Designing a minibinder against a Roseateles SCP domain-containing protein

A leucine on one of the target's helices stands out at this site, where side chains from two helices and a loop of the starting binder gather around it. The target is an SCP domain-containing protein from unclassified Roseateles, possibly a single domain of it, and the binder has 75 residues. All structures and outcomes here are model predictions, so experiments might show different effects on binding.

Target sequence: MRRTTFLQLLRAGLLAGLATAATAQEAPRQPPGCDPDVEQALALANALRQEARHCGARAFEAARPLRWSGALQTSARRFAAELAARGELSHQGLSSPTLRERVRDTGYVLRAVGENLAAGPLGLDEAFSLWTASEEHCANLMRADFEELGLACVSASGRYERFWVLHLAAPARRF

Starting design: DEEEIEELEEMLERAMEKGEEPSAALLLAIFEASKNSTKPRVQRLRAEAKRLLSNYIEGSRVLFDDDDEEEEEEE

Folding the sequences together gives this model.
């Protein structure tokens, strides 16, 4: 049979099928996290808070510096990973539907909690600039009752490429 | 700065003509450069940049526990 092209088409079809199976077996690697340096994230948040400022039309006084919380970083990272997998920016979760539940799942005993979300910023400075440019996100950053933060970034393929989750909270008082 | 605003506006127009989504960095630059202008054309550009920036964020969320007697549903 002189038609190596026919056999190559059959092998290309089989290889396409195997490539499809190999693609399914070679599930996409989890992209490396894009989490910023903790000290840089703290410095940016606290630089905003150390002076009085306007968030849109709303005036805020200087607020106390925030501390980093590993629990809030964990809740932020879990949700950023979920949003990245969905390719969707939403406060509604699938595995932990509400902000309260997401934070409580870490064992954090909260008195107050806030959530800022962004998708698309390629770096920490851009994410904070985006939140500062929005009145309601800027207001969360400036709230005096927050004492701690955690922040995470997860890379994804697709439109947004990076998902950012900021959790701000006050722990419950000890009696 | 009017010259900076004009250049940024041209960059936005090029992205839109190519069917590309303008970057958050470009939109933020427009938003900051336009903040002090009273010119109607610049104010329209600023409003468009802000509208497009909404594609990169979702409304913020805040909530409180009941043990402080302060209860707010959303701000």
């Amino acid at each position: 049979m002189r038609r190596t092209t026919f056999l190559q088409l059959l092998r290309a079809g089989l290889l396409a099928g195997l490539a499809t199976a190999a693609t399914a077996q070679e599930a996409p690697r989890q992209p490396p996290g894009c989490d910023p340096d903790v000290e840089q994230a703290l410095a940016l948040a606290n630089a905003l808070r150390q002076e009085a400022r306007h968030c849109g039309a709303r005036a805020f006084e200087a607020a106390r510096p925030l501390r980093w919380s590993g629990a809030l970083q964990t809740s932020a990272r879990r949700f950023a990973a979920e949003l990245a997998a969905r390719g969707e920016l939403s406060h509604q979760g699938l595995s932990s539907p509400t902000l309260r539940e997401r934070v409580r799942d870490t064992g954090y005993v909260l008195r107050a909690v806030g959530e800022n979300l962004a998708a698309g910023p390629l770096g920490l400075d851009e994410a904070f600039s985006l939140w500062t440019a929005s009145e309601e996100h800027c207001a969360n950053l400036m709230r005096a009752d927050f004492e701690e933060l955690g922040l995470a970034c997860v890379s994804a393929s697709g439109r947004y490429e990076r998902f950012w989750v900021l959790h701000l909270a006050a722990p419950a008082r000890r009696f | 700065d009017e010259e900076e605003i004009e250049e940024l506006e041209e960059m936005l127009e090029r992205a839109m003509e190519k069917g590309e989504e303008p970057s958050a960095a470009l939109l933020l630059a427009i938003f900051e450069a336009s903040k002090n202008s009273t010119k109607p054309r610049v104010q329209r550009l600023r409003a468009e940049a802000k509208r497009l920036l909404s594609n990169y964020i979702e409304g913020s969320r805040v909530l409180f526990d009941d043990d402080d007697e302060e209860e707010e549903e959303e701000e």

Each mutant is made from the best design so far and compared with it. All substitutions are in the binder.

1. Binder Ile57 lies in a loop, against target Leu130 and His137. What does I57F do? Result: The calculation disfavors it. The phenylalanine cannot be placed reliably, perhaps because a broad, rigid ring fits this spot poorly.

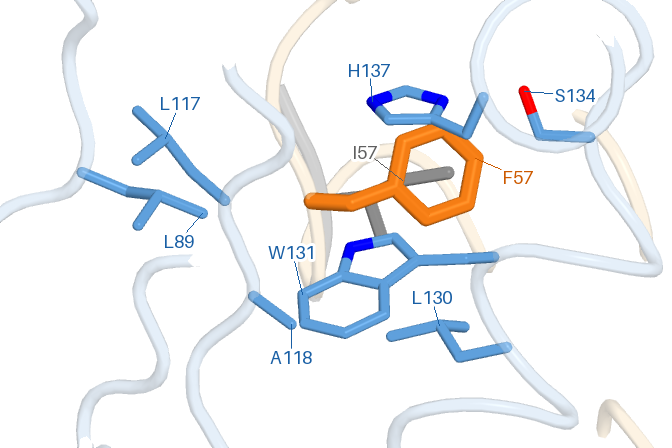
I57F, with the old side chain gray, the new one orange and target residues, including Leu130 and His137, blue. The close-ups each come from a single predicted structure, whose polar contacts are dashed; the text counts only contacts that most of the models share.

2. Binder loop residue Asp65 forms salt bridges with target Arg100 and Arg104, and touches Arg111, with which it shares a backbone hydrogen bond. How does D65F fare? Result: It is neither favored nor disfavored, so Asp65 stays. The backbone bond survives and the ring meets target Arg100, Leu110, Arg111 and Val113, so packing may offset the lost charge pairing.

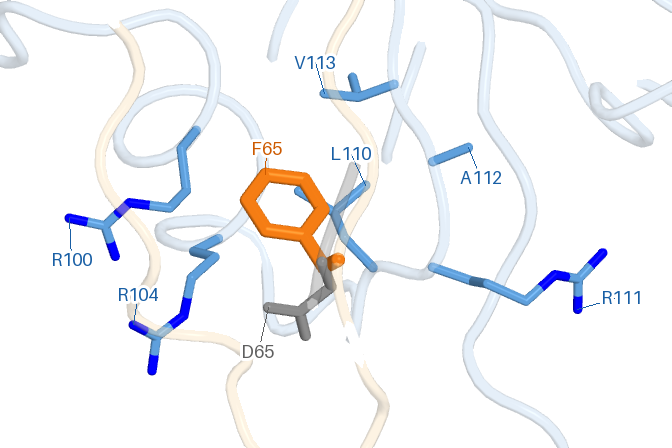
D65F beside target Arg100, Arg104, Leu110 and Arg111.

3. In the binder's strand, Leu63 touches target Leu99, Arg100 and Val113 and pairs with the Val113 backbone. What follows from L63A? Result: This mutant is favored by the calculation and becomes the best design so far. Alanine keeps only the backbone bond, while binder Phe64 loses touch with target Arg143, and binder Asp65 loses its salt bridge to target Arg100. These losses do not explain the gain.

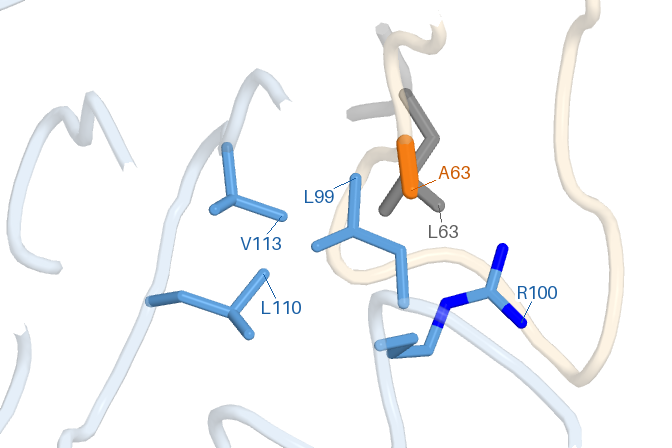
L63A beside target Leu99, Arg100 and Val113.

4. Binder strand residue Arg61 rests on target His91 and Leu99, and its backbone bonds to Glu115 and Asn140. Does R61K matter? Result: The calculation rates the two about equally, and Arg61 stays. Lysine, also long and positive, reproduces those contacts, and binder Tyr56 now touches target Tyr160.

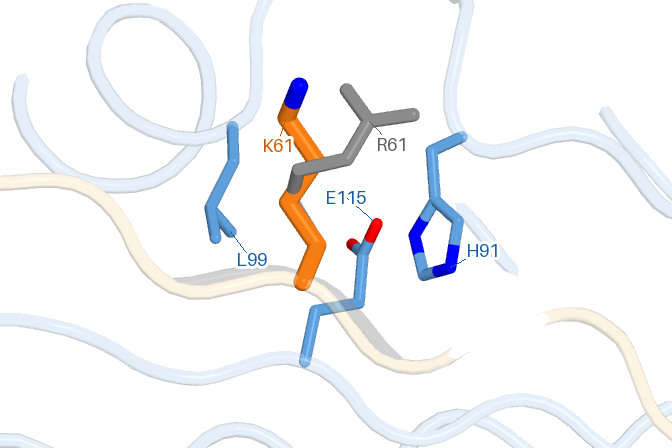
R61K beside target His91, Leu99 and Glu115.

5. Leu28, in the binder's second helix, touches target Ser129 and Leu130, while binder loop residue Ser60 sits against target Glu136 and His137, bonding to the Glu136 backbone. What happens with L28T+S60H? Result: The pair is strongly disfavored. Neither new residue has a dependable modelled position. Threonine may offer too little nonpolar surface, or histidine may crowd the loop, but their effects cannot be separated.

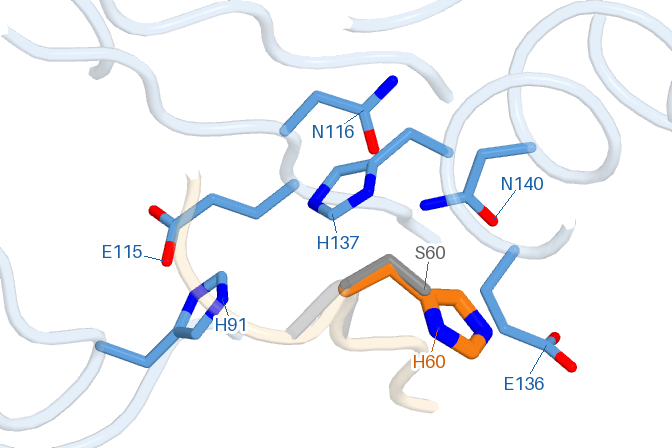
S60H beside target Glu136, His137 and Asn140.

6. Binder Phe31, in the second helix, touches target Ala133, and binder loop residue Glu58 lies against target Leu89 and His91, its backbone bonded to His137. How does F31Y+E58W compare? Result: The calculation heavily disfavors it. Tyrosine keeps the Ala133 contact, while tryptophan keeps Leu89 and the backbone bond but trades His91 for target Ser90 and Leu117. That shift may be costly, though neither substitution is tested alone.

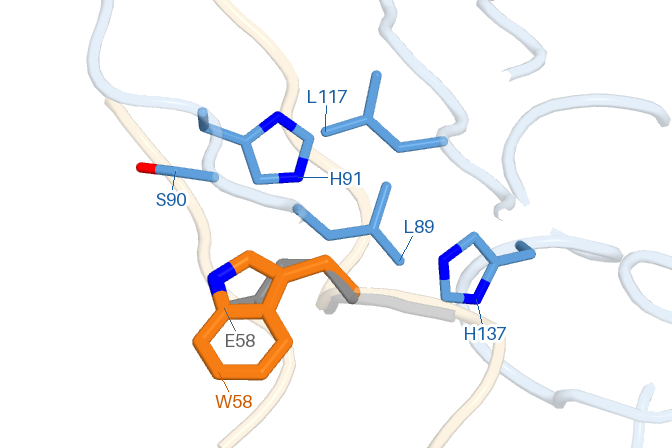
E58W beside target Leu89, Ser90, His91 and Leu117.

7. Binder strand residue Phe64 touches target Ala112 and bonds through its backbone to Arg100. What is the effect of F64R? Result: No clear preference emerges, so Phe64 remains. Arginine keeps the bond but loses the packing. New backbone bonds, from binder Asp65 to target Arg104 and binder Asp67 to target Arg100, may compensate.

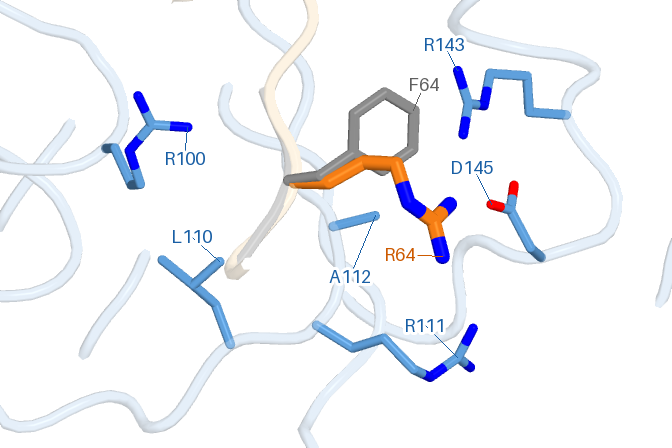
F64R beside target Arg100, Ala112 and Arg143.

8. Binder Asp65 now forms a salt bridge with target Arg104, touches Leu110 and Arg111, and pairs with the Arg111 backbone. What does D65W do? Result: It is disfavored by the calculation. Tryptophan keeps everything but the salt bridge. Since phenylalanine gave up the charge without penalty earlier, the larger ring may be the problem.

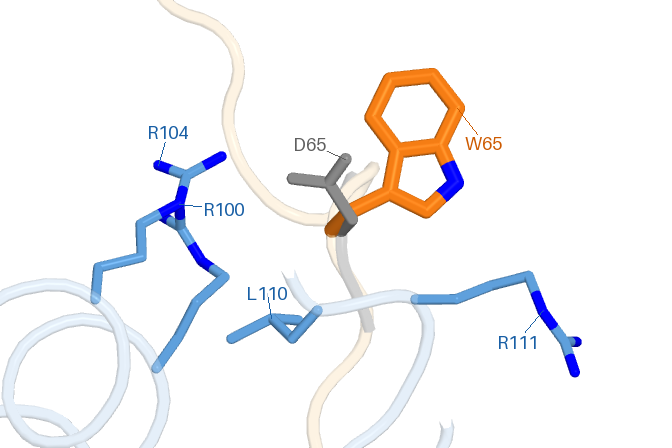
D65W beside target Arg104, Leu110 and Arg111.

9. Binder Ile57 now contacts target Ala118, Leu130 and His137. How does I57M fare? Result: The calculation favors it, and Met57 is carried forward with Ala63. Methionine keeps Leu130 and His137, leaves Ala118 and reaches target Trp131 and Ser134. Its flexible, unbranched chain probably follows this largely nonpolar surface more closely.

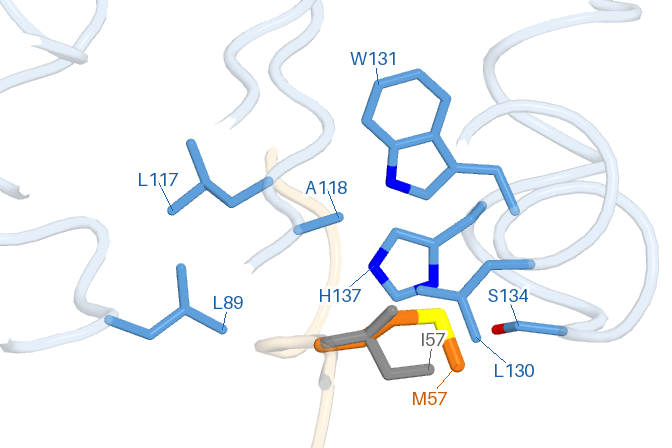
I57M beside target Leu130, Trp131, Ser134 and His137.

10. Binder Arg61 still lies on target His91 and Leu99, with backbone bonds to Glu115 and Asn140. What does R61K do alongside Met57? Result: Again it is neither favored nor disfavored, and it is not kept. The same contacts persist, and binder Leu28 gains contact with target Leu130. Arginine's particular headgroup seems dispensable.

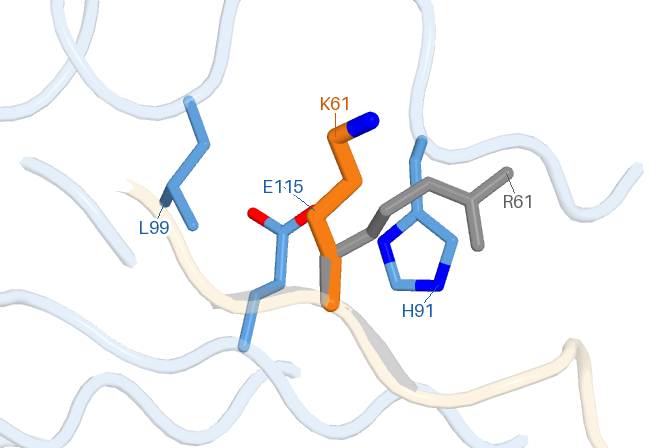
R61K with target His91, Leu99 and Glu115.

11. Binder loop residue Gly59 bonds through its backbone to target His91, while binder Asp65 engages target Arg104, Leu110 and Arg111. What comes of G59E+D65P? Result: The calculation is indifferent, and neither is adopted. Glutamate preserves the His91 bond. Proline, lacking both charge and an amide hydrogen, loses the salt bridge and the Arg111 backbone pairing, but retained packing and a backbone bond to Arg104 may make up for them.

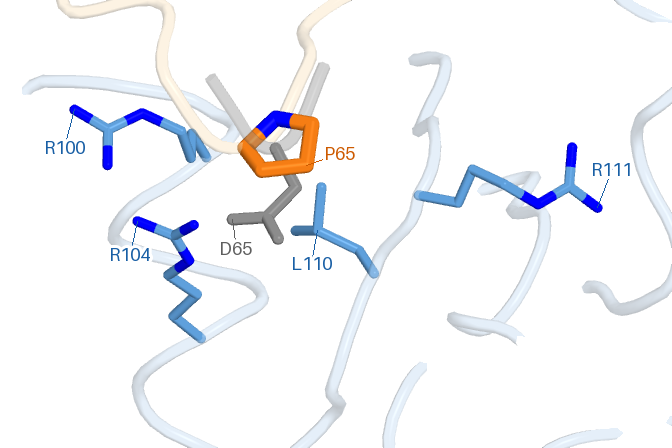
D65P beside target Arg104, Leu110 and Arg111.

12. Binder Ala63 now touches target Leu99 and still pairs with the Val113 backbone. Does A63M change anything? Result: It comes out about level, leaving Ala63 in place. Methionine adds contacts with target Thr98 and Arg100, and binder Val62 meets target Arg143. Extra packing here apparently buys little, and size alone cannot explain leucine's poorer showing.

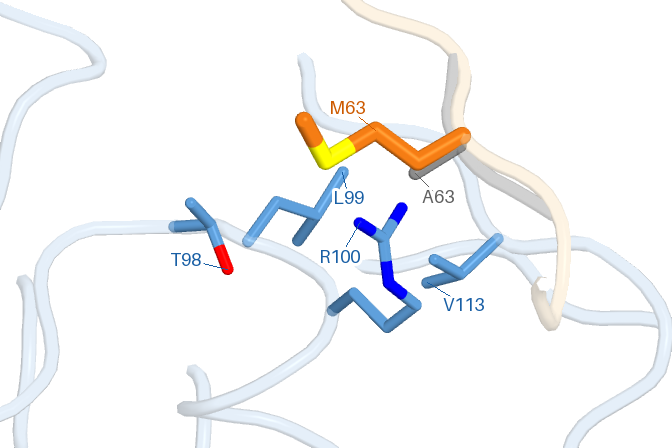
A63M beside target Thr98, Leu99, Arg100 and Val113.

13. Binder Leu28 now lies against target Glu126 and Ser129. How does L28H compare? Result: It is strongly disfavored by the calculation. Histidine hydrogen-bonds to Ser129 but leaves Glu126, while binder Tyr56 loses target Leu130 and binder Ala63 loses target Leu99. A polar ring may seat the helix less well than leucine does, despite the new bond.

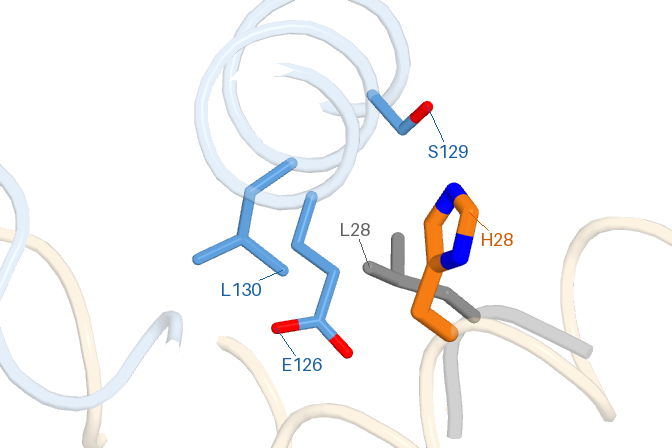
L28H beside target Glu126, Ser129 and Leu130.

14. Binder Asp65 and Asp67, the latter in the fourth helix, both form salt bridges with target Arg104. What happens with D65W+D67Y? Result: The calculation disfavors the pair. Tryptophan lies against target Arg100, Arg104 and Leu110 and keeps the Arg111 backbone bond, while tyrosine finds no lasting partner. Both salt bridges disappear, but D65W is disfavored alone too, so tyrosine's share is unclear.

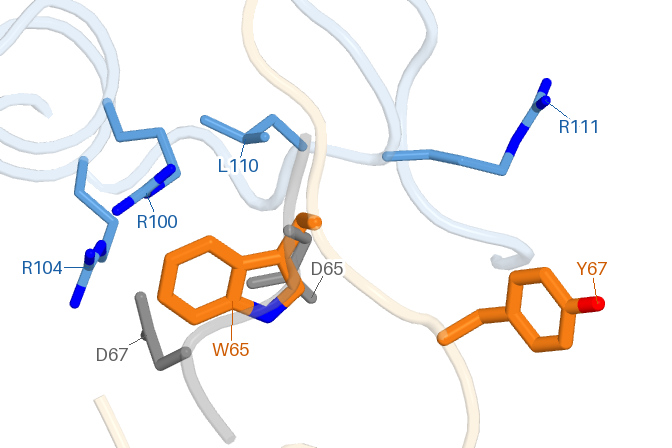
D65W+D67Y beside target Arg100, Arg104, Leu110 and Arg111.

15. Binder Met57 sits among target Leu130, Trp131, Ser134 and His137. What does M57R do? Result: This mutant is sharply disfavored. The arginine's position is uncertain, plausibly because a charge is hard to accommodate in these largely nonpolar surroundings.

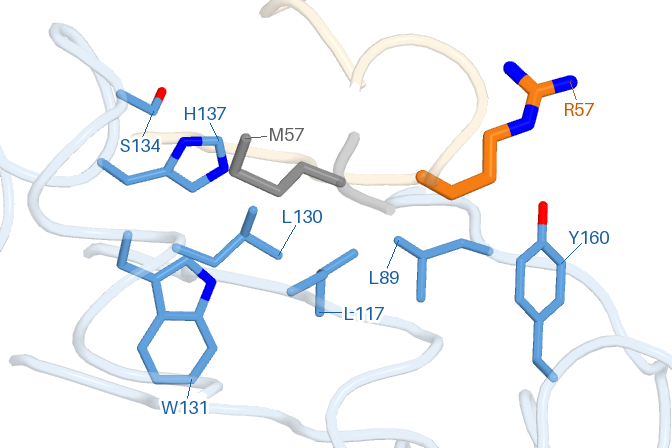
M57R beside target Leu130, Trp131, Ser134 and His137.

16. Binder loop residue Glu21 forms a salt bridge with target Arg159, and binder Leu28 touches target Glu126 and Ser129. How does E21P+L28V fare? Result: The calculation disfavors it by a wide margin. Proline makes no stable contact, valine touches target Ser129 and Leu130, and the backbone of binder Ala25 bonds to target Glu126. The lost salt bridge, valine's weaker helix preference or both could be responsible.

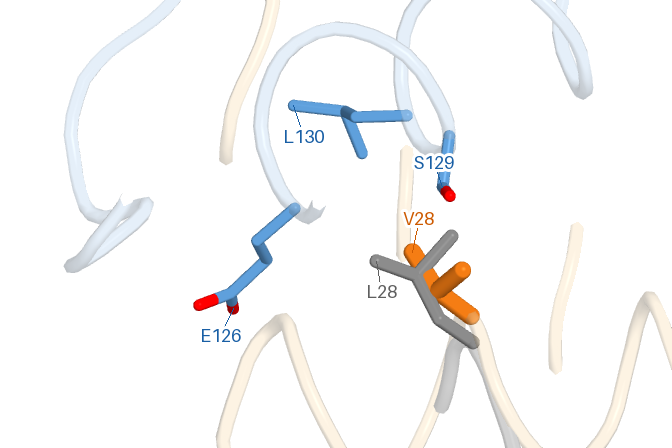
L28V beside target Glu126, Ser129 and Leu130.

17. Binder Ala24, in the second helix, only grazes target Glu126, and binder Leu53, in the third, touches target Leu130. What follows from A24L+L53M? Result: The pair is favored by the calculation, and both are kept. Leucine reaches target Pro121, Glu126 and Leu130, methionine keeps the Leu130 contact, and binder Ala63 loses target Leu99. Fuller nonpolar cover around Leu130 is a likely reason, though neither substitution can be credited alone.

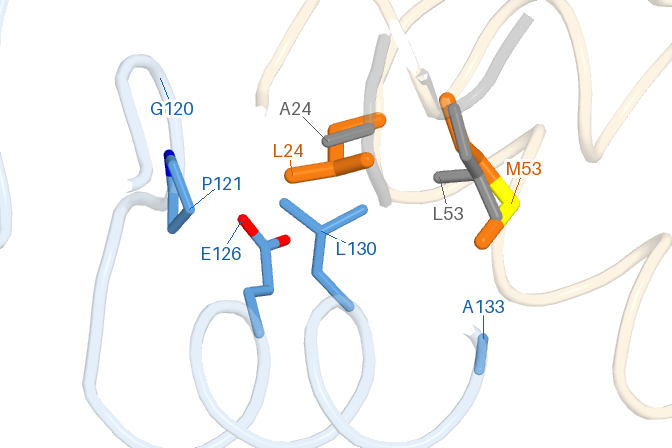
A24L+L53M beside target Pro121, Glu126 and Leu130.

The best design overall carries A24L+L53M+I57M+L63A. The calculation strongly favors it over the start, and its interface is predicted with confidence.

Final design: DEEEIEELEEMLERAMEKGEEPSLALLLAIFEASKNSTKPRVQRLRAEAKRLMSNYMEGSRVAFDDDDEEEEEEE

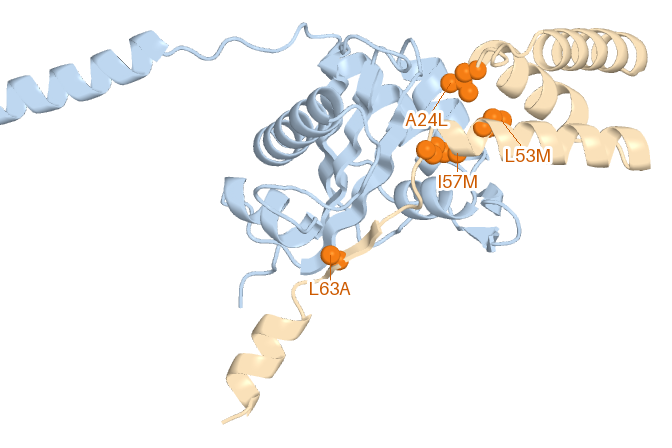
The final complex, with the target pale blue, the binder pale orange and side chains that differ from the start as orange spheres.

The predictions favor a binder that surrounds target Leu130 and its helix with nonpolar side chains: flexible methionine at 57, Leu24 together with Met53, and leucine retained at 28. They also favor keeping binder Glu21, Phe31, Glu58 and Ser60, although these are changed only in double mutants.

Binder residues 61 to 65 hold the target backbone at Glu115, Val113 and Arg111, and side chains here are more forgiving. Alanine suffices at 63, arginine or lysine serves at 61, and phenylalanine or arginine at 64. Binder Asp65, Asp67 and Asp68 complement target Arg100 and Arg104, though the charge at 65 appears replaceable.

The predictions argue against phenylalanine or arginine at binder position 57, histidine at 28 and tryptophan at 65, and against assuming that added contacts make a better design.